Side-chain substitutions in an antibody Fv against a Sphingomonas DUF4160 protein

The starting design is an antibody Fv whose heavy and light chains meet over a helix of the target, a DUF4160 domain-containing protein from Sphingomonas. All structures here are predictions, and effects on binding are computed from their interfaces rather than measured.

Target sequence: MPTVIIIDGIRIEIYTDDHPPPHFHVKAGGMRAKFDISTGELLQGSLDKRSMRKVRQWMRFNGDLLMQVWISSRPR

Starting design: VH: DVQLVESGGGLVQPGGSRKLSCSASGFTVKKHLMHWVRQAPEKGLEWVAYIWQGFNSKYYADTVKGRFTISRDDPKNTLFLQMTSLRSEDTAMYYCVRQTYGSDGSPSYFWGQGTTLTVSS VL: DIVMTQATSSVPVTPGESVSISCRSSKSLQINDRLSLLYWFLQRPGQSPQLLIYRASNRASGVPDRFSGSGSGTAFTLTISRLEAEDVGVYYCMQALQPPYTFGAGTKLELK

Co-folded model of the target and the binder:
Amino acid sequence: MPTVIIIDGIRIEIYTDDHPPPHFHVKAGGMRAKFDISTGELLQGSLDKRSMRKVRQWMRFNGDLLMQVWISSRPR
Amino acid sequence: DVQLVESGGGLVQPGGSRKLSCSASGFTVKKHLMHWVRQAPEKGLEWVAYIWQGFNSKYYADTVKGRFTISRDDPKNTLFLQMTSLRSEDTAMYYCVRQTYGSDGSPSYFWGQGTTLTVSS
Amino acid sequence: DIVMTQATSSVPVTPGESVSISCRSSKSLQINDRLSLLYWFLQRPGQSPQLLIYRASNRASGVPDRFSGSGSGTAFTLTISRLEAEDVGVYYCMQALQPPYTFGAGTKLELK
């Protein structure tokens, strides 16, 4: 099961055993995006401007949390 | 070999300013979550600040917020802690700490030797 | 801030005995069904802290199996079985759920 975090209507997901590099998925307003956890770079997809700002702001304080979830979601 | 060497401590008067440095070798500071952690004489550990490349993250303990600034100089591979409005309770050994993750997901913390700051009249 | 409480500041110990150290957090450290972001460090006299246990129950590399961690959510325990003289020092719990990361005040193990 993925780890799911909801922030102000934005859904952040970290899947088990996903492909490197470490990343997370975002779903907001019918849009989807994928971000690099280590750099904050948008890897794929898009979000509306408001959702993009909220995700980037939240990551400033929670990047290590996401990295720990990513690393712990990888079997063996 | 990984090495972290702190410097810049010493005696400072209350209200003064000081900049601590942490010179790193054997790895690239920018690529890791880097921390400052302090320990007052005969006291416990207190986390002070961290800096991380991801989302340009910097964070501070409430006890130092507004007075301390963490930064790095990427060409010099050096971490800094700029301290202002120093108080006697800032007297401590200050450690530079690198956080990494092994391939098995285990965290690793590499600590420098520390540099001592004394805030006293 | 998340407050980490180690109710016991000092425990006199004898080599060979088993000892447990408690840590409580003011907020749940659990992020999903399996993951609590609680770490244990040992600081021996004159040394920098050493990571013993990460994510509540995992031993760090090189840590003997006499050290074990348990608990989740807000309550955690470090247990040392068959304690050795080299295990004396101050044990700190730390939450790594959210900044500011915070330590407990420490529990000192010292020989009787």
């Amino acid at each position: 099961m993925p780890t799911v975090i909801i922030i102000d209507g934005i859904r952040i997901e970290i899947y088990t055993d996903d492909h490197p590099p470490p990343h997370f998925h975002v779903k907001a307003g019918g849009m989807r995006a994928k971000f690099d956890i280590s750099t904050g770079e948008l890897l794929q997809g898009s979000l509306d401007k408001r959702s993009m700002r909220k995700v980037r702001q939240w990551m400033r304080f929670n990047g290590d949390l996401l990295m720990q979830v990513w690393i712990s979601s990888r079997p063996r | 070999d990984v090495q972290l060497v702190e410097s810049g401590g010493g005696l400072v008067q209350p209200g003064g300013s000081r900049k601590l440095s942490c010179s790193a070798s054997g790895f690239t500071v920018k690529k890791h979550l880097m921390h400052w952690v302090r320990q007052a004489p005969e006291k416990g550990l207190e986390w002070v600040a961290y800096i991380w490349q991801g989302f340009n993250s910097k964070y501070y303990a409430d006890t130092v917020k507004g007075r301390f600034t963490i930064s790095r100089d990427d060409p010099k591979n050096t971490l800094f802690l700029q301290m202002t409005s120093l108080r006697s309770e800032d007297t401590a050994m200050y450690y530079c700490v690198r956080q990494t993750y092994g391939s098995d997901g285990s965290p690793s913390y590499f600590w420098g030797q520390g540099t001592t700051l004394t805030v006293s009249s | 801030d998340i407050v980490m409480t180690q109710a016991t500041s000092s425990v006199p110990v004898t080599p060979g005995e088993s000892v447990s150290i408690s840590c409580r957090s003011s907020k749940s450290l659990q992020i999903n069904d399996r993951l609590s972001l609680l770490y244990w460090f040992l600081q021996r006299p004159g040394q920098s802290p050493q990571l013993l246990i990460y994510r509540a129950s995992n031993r760090a590399s090189g840590v003997p199996d006499r050290f074990s961690g348990s608990g989740s959510g807000t309550a955690f325990t470090l247990t040392i079985s068959r304690l050795e003289a080299e295990d004396v020092g101050v044990y700190y719990c730390m939450q790594a759920l959210q900044p500011p990361y915070t330590f407990g005040a420490g529990t000192k193990l010292e020989l009787k």

Binder residues carry the prefix H: or L: for the heavy or light chain, and target residues have no prefix. Numbering is sequential along each chain and follows no antibody convention.

On the target helix, D64 accepts hydrogen bonds from H:Q99, H:Y101 and L:Y101, while Q68 bonds to L:Y39 and the backbone of L:A96. To one side, CDR-H2 sets aromatic side chains against residues including I37, R60, F61 and M67. To the other, CDR-L1 covers I5, L65, V69 and S72 and forms a hydrogen bond with T3. Each step modifies the baseline, meaning the best design so far, and is compared with it.

1. H:S57E with L:N32S is predicted to diminish binding greatly. In the baseline, H:S57 of CDR-H2 bonds to the backbone of R60, and L:N32 of CDR-L1 bonds to T3. Glutamate cannot donate a hydrogen bond as serine can, and a serine at L:32 may fall short of T3. The variant cannot be placed reliably on the target, so both explanations are conjecture.

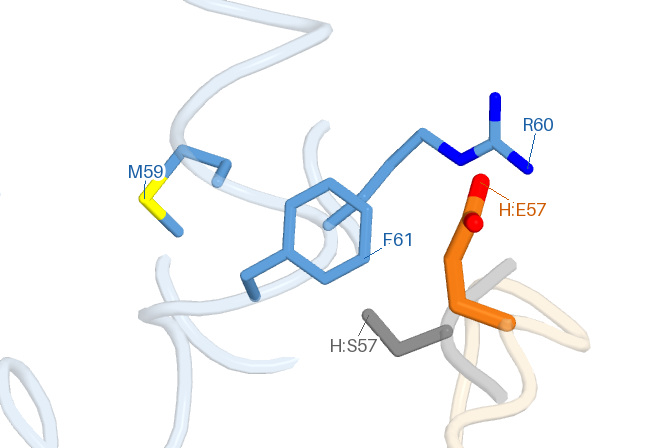
H:S57E near M59, R60 and F61, with the variant laid onto the earlier pose; close-ups show the old side chain in gray, the new one in orange and target residues in blue. Each close-up shows one of several predicted models, with close polar atoms joined by dashes; the discussion ignores those that don't recur across predictions.

2. Pairing H:L33V with L:L35F is computed to be highly unfavorable. H:L33 of CDR-H1 rests against D64, and L:L35 of CDR-L1 against V69 and S72. Valine shortens the first side chain and phenylalanine enlarges the second, either of which could spoil the fit, but no dependable structure emerges to show how.

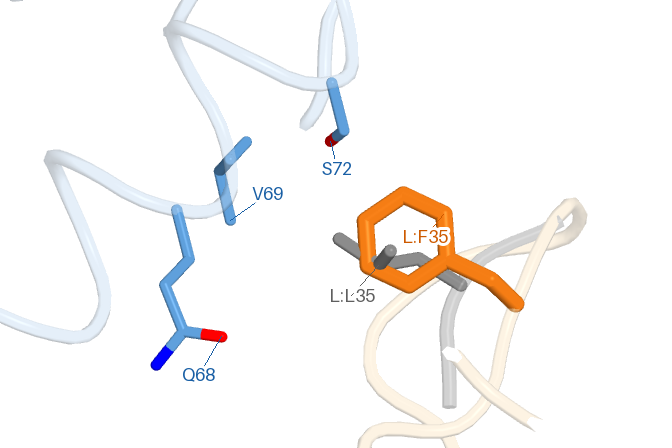
L:L35F with target residues Q68, V69 and S72.

3. The single substitution L:N32D is predicted to destabilize the complex severely, and the binding orientation becomes uncertain. Aspartate has nearly the shape of asparagine but trades its hydrogen-bond donor for a negative charge. The site beside T3 therefore seems to prefer a neutral amide. The starting design remains the baseline.

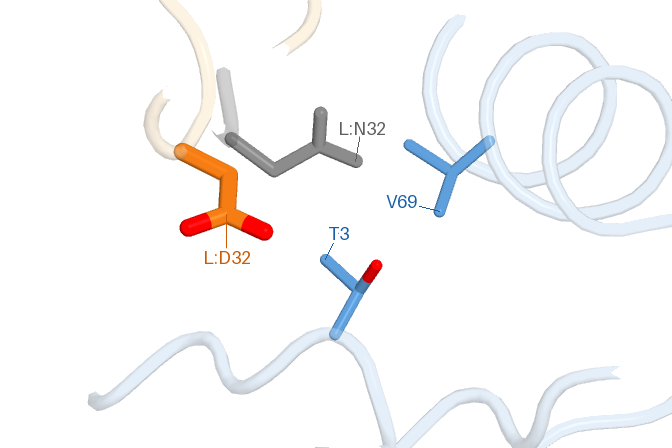
L:N32D with target residues T3 and V69.

4. H:L33M together with L:I31V is expected to help. The flexible methionine lies against D64 as leucine did, while the smaller valine in CDR-L1 keeps L65 but gives up I5 and V69. Hydrogen bonds from H:G54 to S38 and from L:Y101 to D64 also disappear. These contacts do not explain the gain, which cannot be assigned to either substitution. Both enter the baseline.

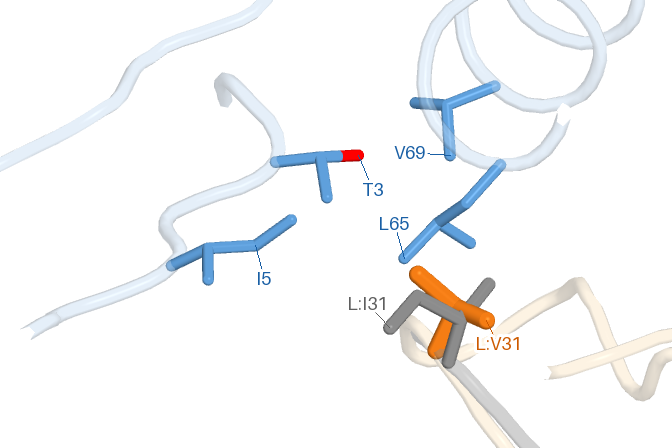
L:I31V with target residues T3, I5, L65 and V69.

5. Combining H:F55S and L:Y39E is predicted to diminish binding. The H:F55 ring lies against G40, M59 and R60, whereas serine finds no lasting contact. Glutamate at L:39 only grazes Q68, to which tyrosine was hydrogen-bonded. H:Y59 gains bonds to the backbone of R60 and F61, apparently too little compensation, and the pair is dropped.

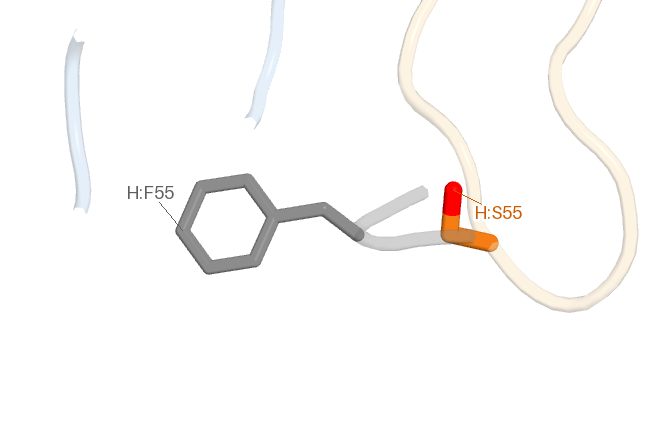
H:F55S, with the old binder laid onto the new pose and no target residue close enough to draw.

6. Two CDR-H3 substitutions, H:G102N and H:P107T, are computed to be favorable. Neither original residue holds a steady contact; afterward the asparagine just brushes I71 and the threonine still has none. Elsewhere, packing appears between H:W52 and M67, H:F55 and T39, and L:R55 and S72. Replacing glycine and proline alters the conformations open to a loop, so the benefit may be indirect. Both are carried forward.

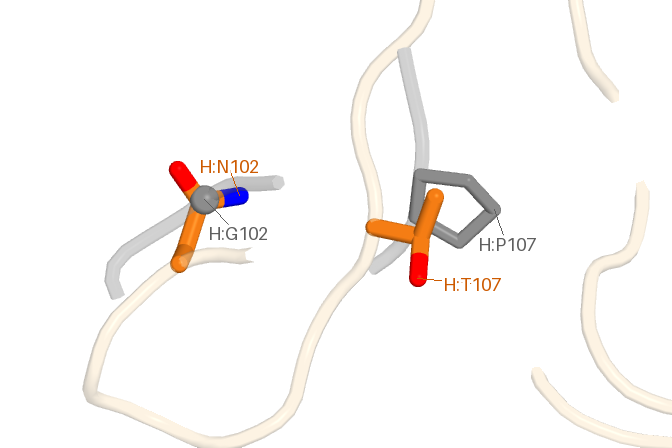
H:G102N and H:P107T, with no target residue near enough to be shown.

7. H:Y101S with L:Y101R is expected to hurt badly. In this baseline both tyrosines bond to D64, and H:Y101 also covers M67, Q68 and I71. Serine keeps I71 and bonds to Q68 instead, arginine in CDR-L3 forms a salt bridge with D64, and H:W52 moves off D64 and M67 toward I37. Lost packing or a poorly accommodated arginine may outweigh the new charge pair, and the baseline stands.

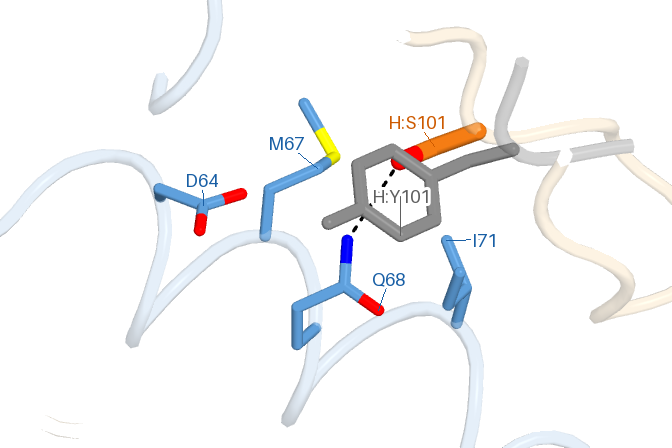
H:Y101S with target residues D64, M67, Q68 and I71.

8. A large destabilization of the complex is predicted for H:Y59K with L:L35V. Lysine still lies against F61 but offers it no aromatic ring. Valine retains S72 and loses V69, while nearby L:V31 parts from L65. Thinner cover over this hydrophobic patch is a plausible cause, though the two effects cannot be separated. Neither substitution is kept.

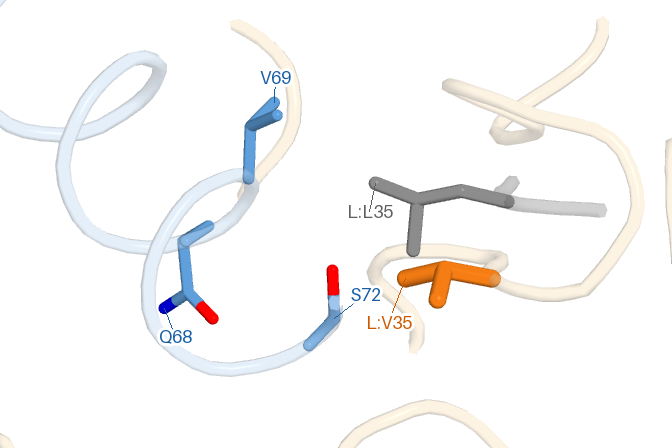
L:L35V with target residues Q68, V69 and S72.

9. H:G105H, in CDR-H3, is predicted to boost binding. Where glycine hardly reached I71, histidine rests against I71 and R74 and bonds to the backbone of P75; H:W52 also gains contact with S38. A ring with polar nitrogens seems well suited to this spot, where the helix gives way to a loop offering both packing surface and free backbone groups. The histidine joins the baseline.

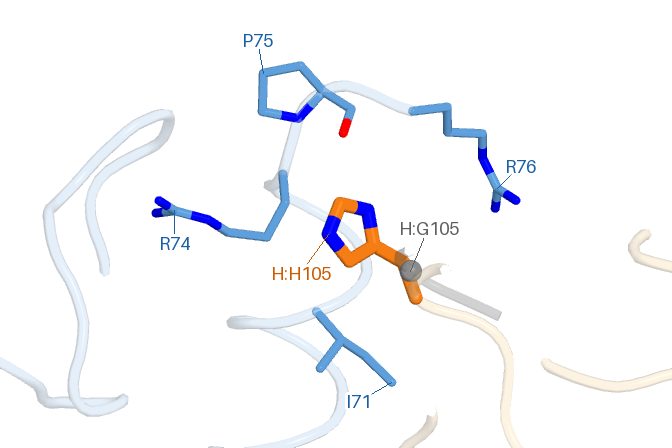
H:G105H with target residues I71, R74, P75 and R76.

10. H:F55N with L:Y39H is computed to be roughly neutral. Asparagine only skims S38 and T39, where phenylalanine was seated, and histidine loses the tyrosine's bond to Q68. Other contacts lapse, including the bond from H:S57 to R60, while H:T107 gains packing against Q68. Neither original ring appears indispensable in this setting, perhaps because other residues still engage Q68. The baseline is unchanged.

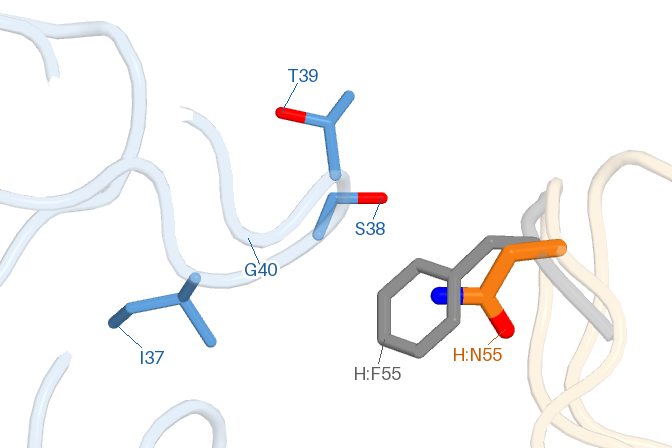
H:F55N with target residues I37, S38, T39 and G40.

11. Introducing L:V31Q and L:Y101S is predicted to diminish binding sharply. Glutamine puts a polar amide where valine met L65, and serine is probably too short to replace the tyrosine's bond to D64. Both readings are inferences, since the variant yields no trustworthy arrangement on the target. It is set aside.

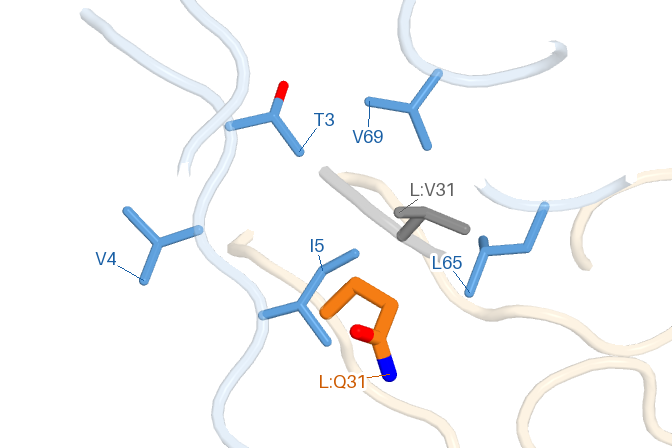
L:V31Q with target residues T3, V4, I5, L65 and V69.

12. Within CDR-L1, L:N32T plus L:L37N is computed to be strongly unfavorable. Threonine loses the hydrogen bond to T3, and asparagine at L:37 makes only a glancing contact with Q68, where leucine fitted against both L65 and Q68. CDR-H2 also loses contacts with S38 and M67. The result fits a preference for asparagine at L:32, although removing the leucine may matter as well. Both original residues stay.

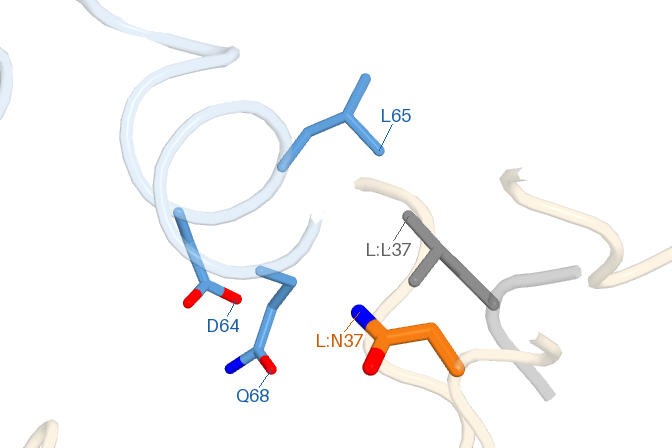
L:L37N with target residues D64, L65 and Q68.

13. H:Y101E with L:A96E is expected to hurt considerably. The tyrosine's bond to D64 and most of its packing vanish, leaving only I71. In CDR-L3, where alanine lightly touched D64, glutamate bonds to Q68. Both new carboxylates lie close to that of D64, making charge repulsion a likely cause, and neither is retained.

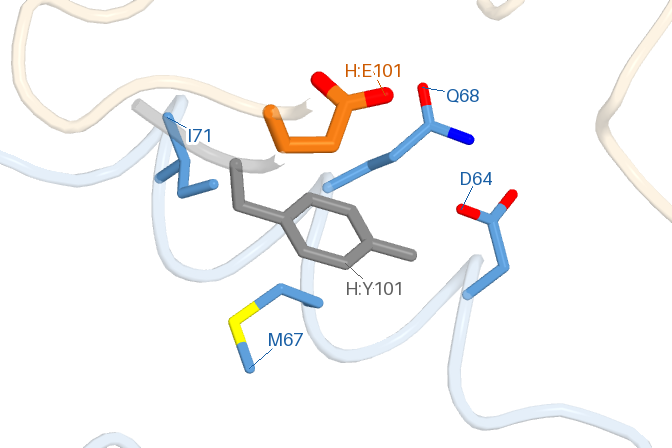
H:Y101E with target residues D64, M67, Q68 and I71.

14. On its own, H:W52L is predicted to destabilize the complex. Tryptophan bonds to the backbone of S38 and spreads across S38, G63, D64 and M67. Leucine makes only faint contact with R60, G63 and D64, and neighboring H:Q53 loses its bond to S38. Bridging loop and helix seems to need the broad indole and its donor nitrogen, and tryptophan remains.

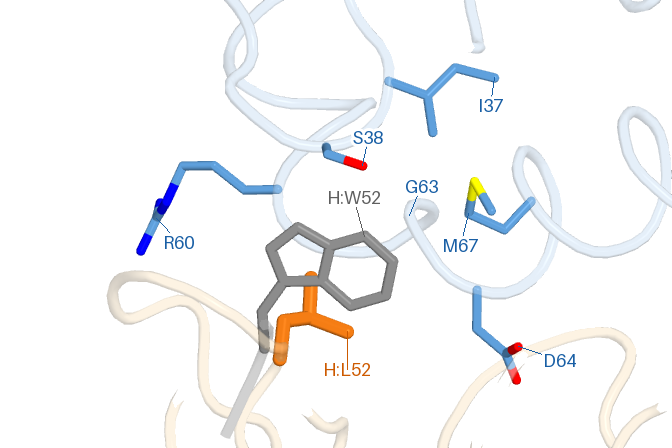
H:W52L with target residues I37, S38, R60, G63, D64 and M67.

15. H:Y101N is predicted to leave binding about the same. Asparagine gives up the bond to D64 and much of the ring's packing, but keeps I71 and bonds to Q68, while L:V31 gains V69. Serine made the same direct contacts in step 7, so the large losses there and in step 13 probably reflect more than removal of this ring. The substitution is not adopted.

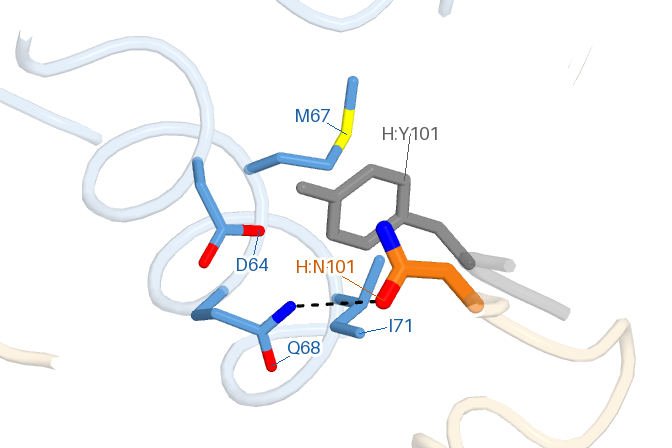
H:Y101N with target residues D64, M67, Q68 and I71.

The best design overall is the baseline from step 9, carrying H:L33M, H:G102N, H:G105H, H:P107T and L:I31V. It is predicted to bind far better than the starting design, and its interface is modelled with confidence.

Final design: VH: DVQLVESGGGLVQPGGSRKLSCSASGFTVKKHMMHWVRQAPEKGLEWVAYIWQGFNSKYYADTVKGRFTISRDDPKNTLFLQMTSLRSEDTAMYYCVRQTYNSDHSTSYFWGQGTTLTVSS VL: DIVMTQATSSVPVTPGESVSISCRSSKSLQVNDRLSLLYWFLQRPGQSPQLLIYRASNRASGVPDRFSGSGSGTAFTLTISRLEAEDVGVYYCMQALQPPYTFGAGTKLELK

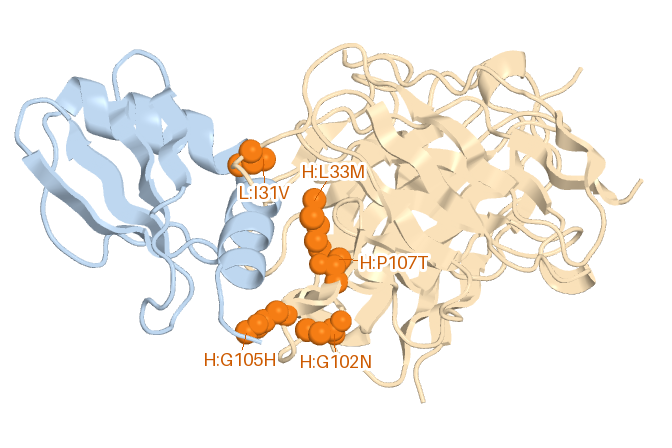
The whole final complex, with the target in pale blue, the binder in pale orange and side chains that differ from the start as orange spheres.

Against this target, the predictions favor a binder that surrounds D64 with neutral hydrogen-bond donors, here H:Q99 and both Y101 residues, and offers Q68 polar partners such as H:T107, L:Y39 and L:R55. Around that center they favor tryptophan at H:52 to link S38 with the helix, histidine at H:105 to reach I71, R74 and P75, and asparagine at L:32 beside T3. Single substitutions support each of these three choices.

Paired substitutions give less direct support for aliphatic side chains at L:31, L:35 and L:37 over L65 and V69, methionine at H:33, an aromatic ring at H:59 against F61, and asparagine and threonine at H:102 and H:107. Asparagine is tolerated at H:101, as is H:F55N together with L:Y39H. The predictions argue against acidic side chains near D64 or T3, polar replacements for the hydrophobic residues of CDR-L1, and a smaller residue at H:52. They also suggest keeping L:Y101, since both variants lacking it fare much worse, even the one that forms a salt bridge with D64.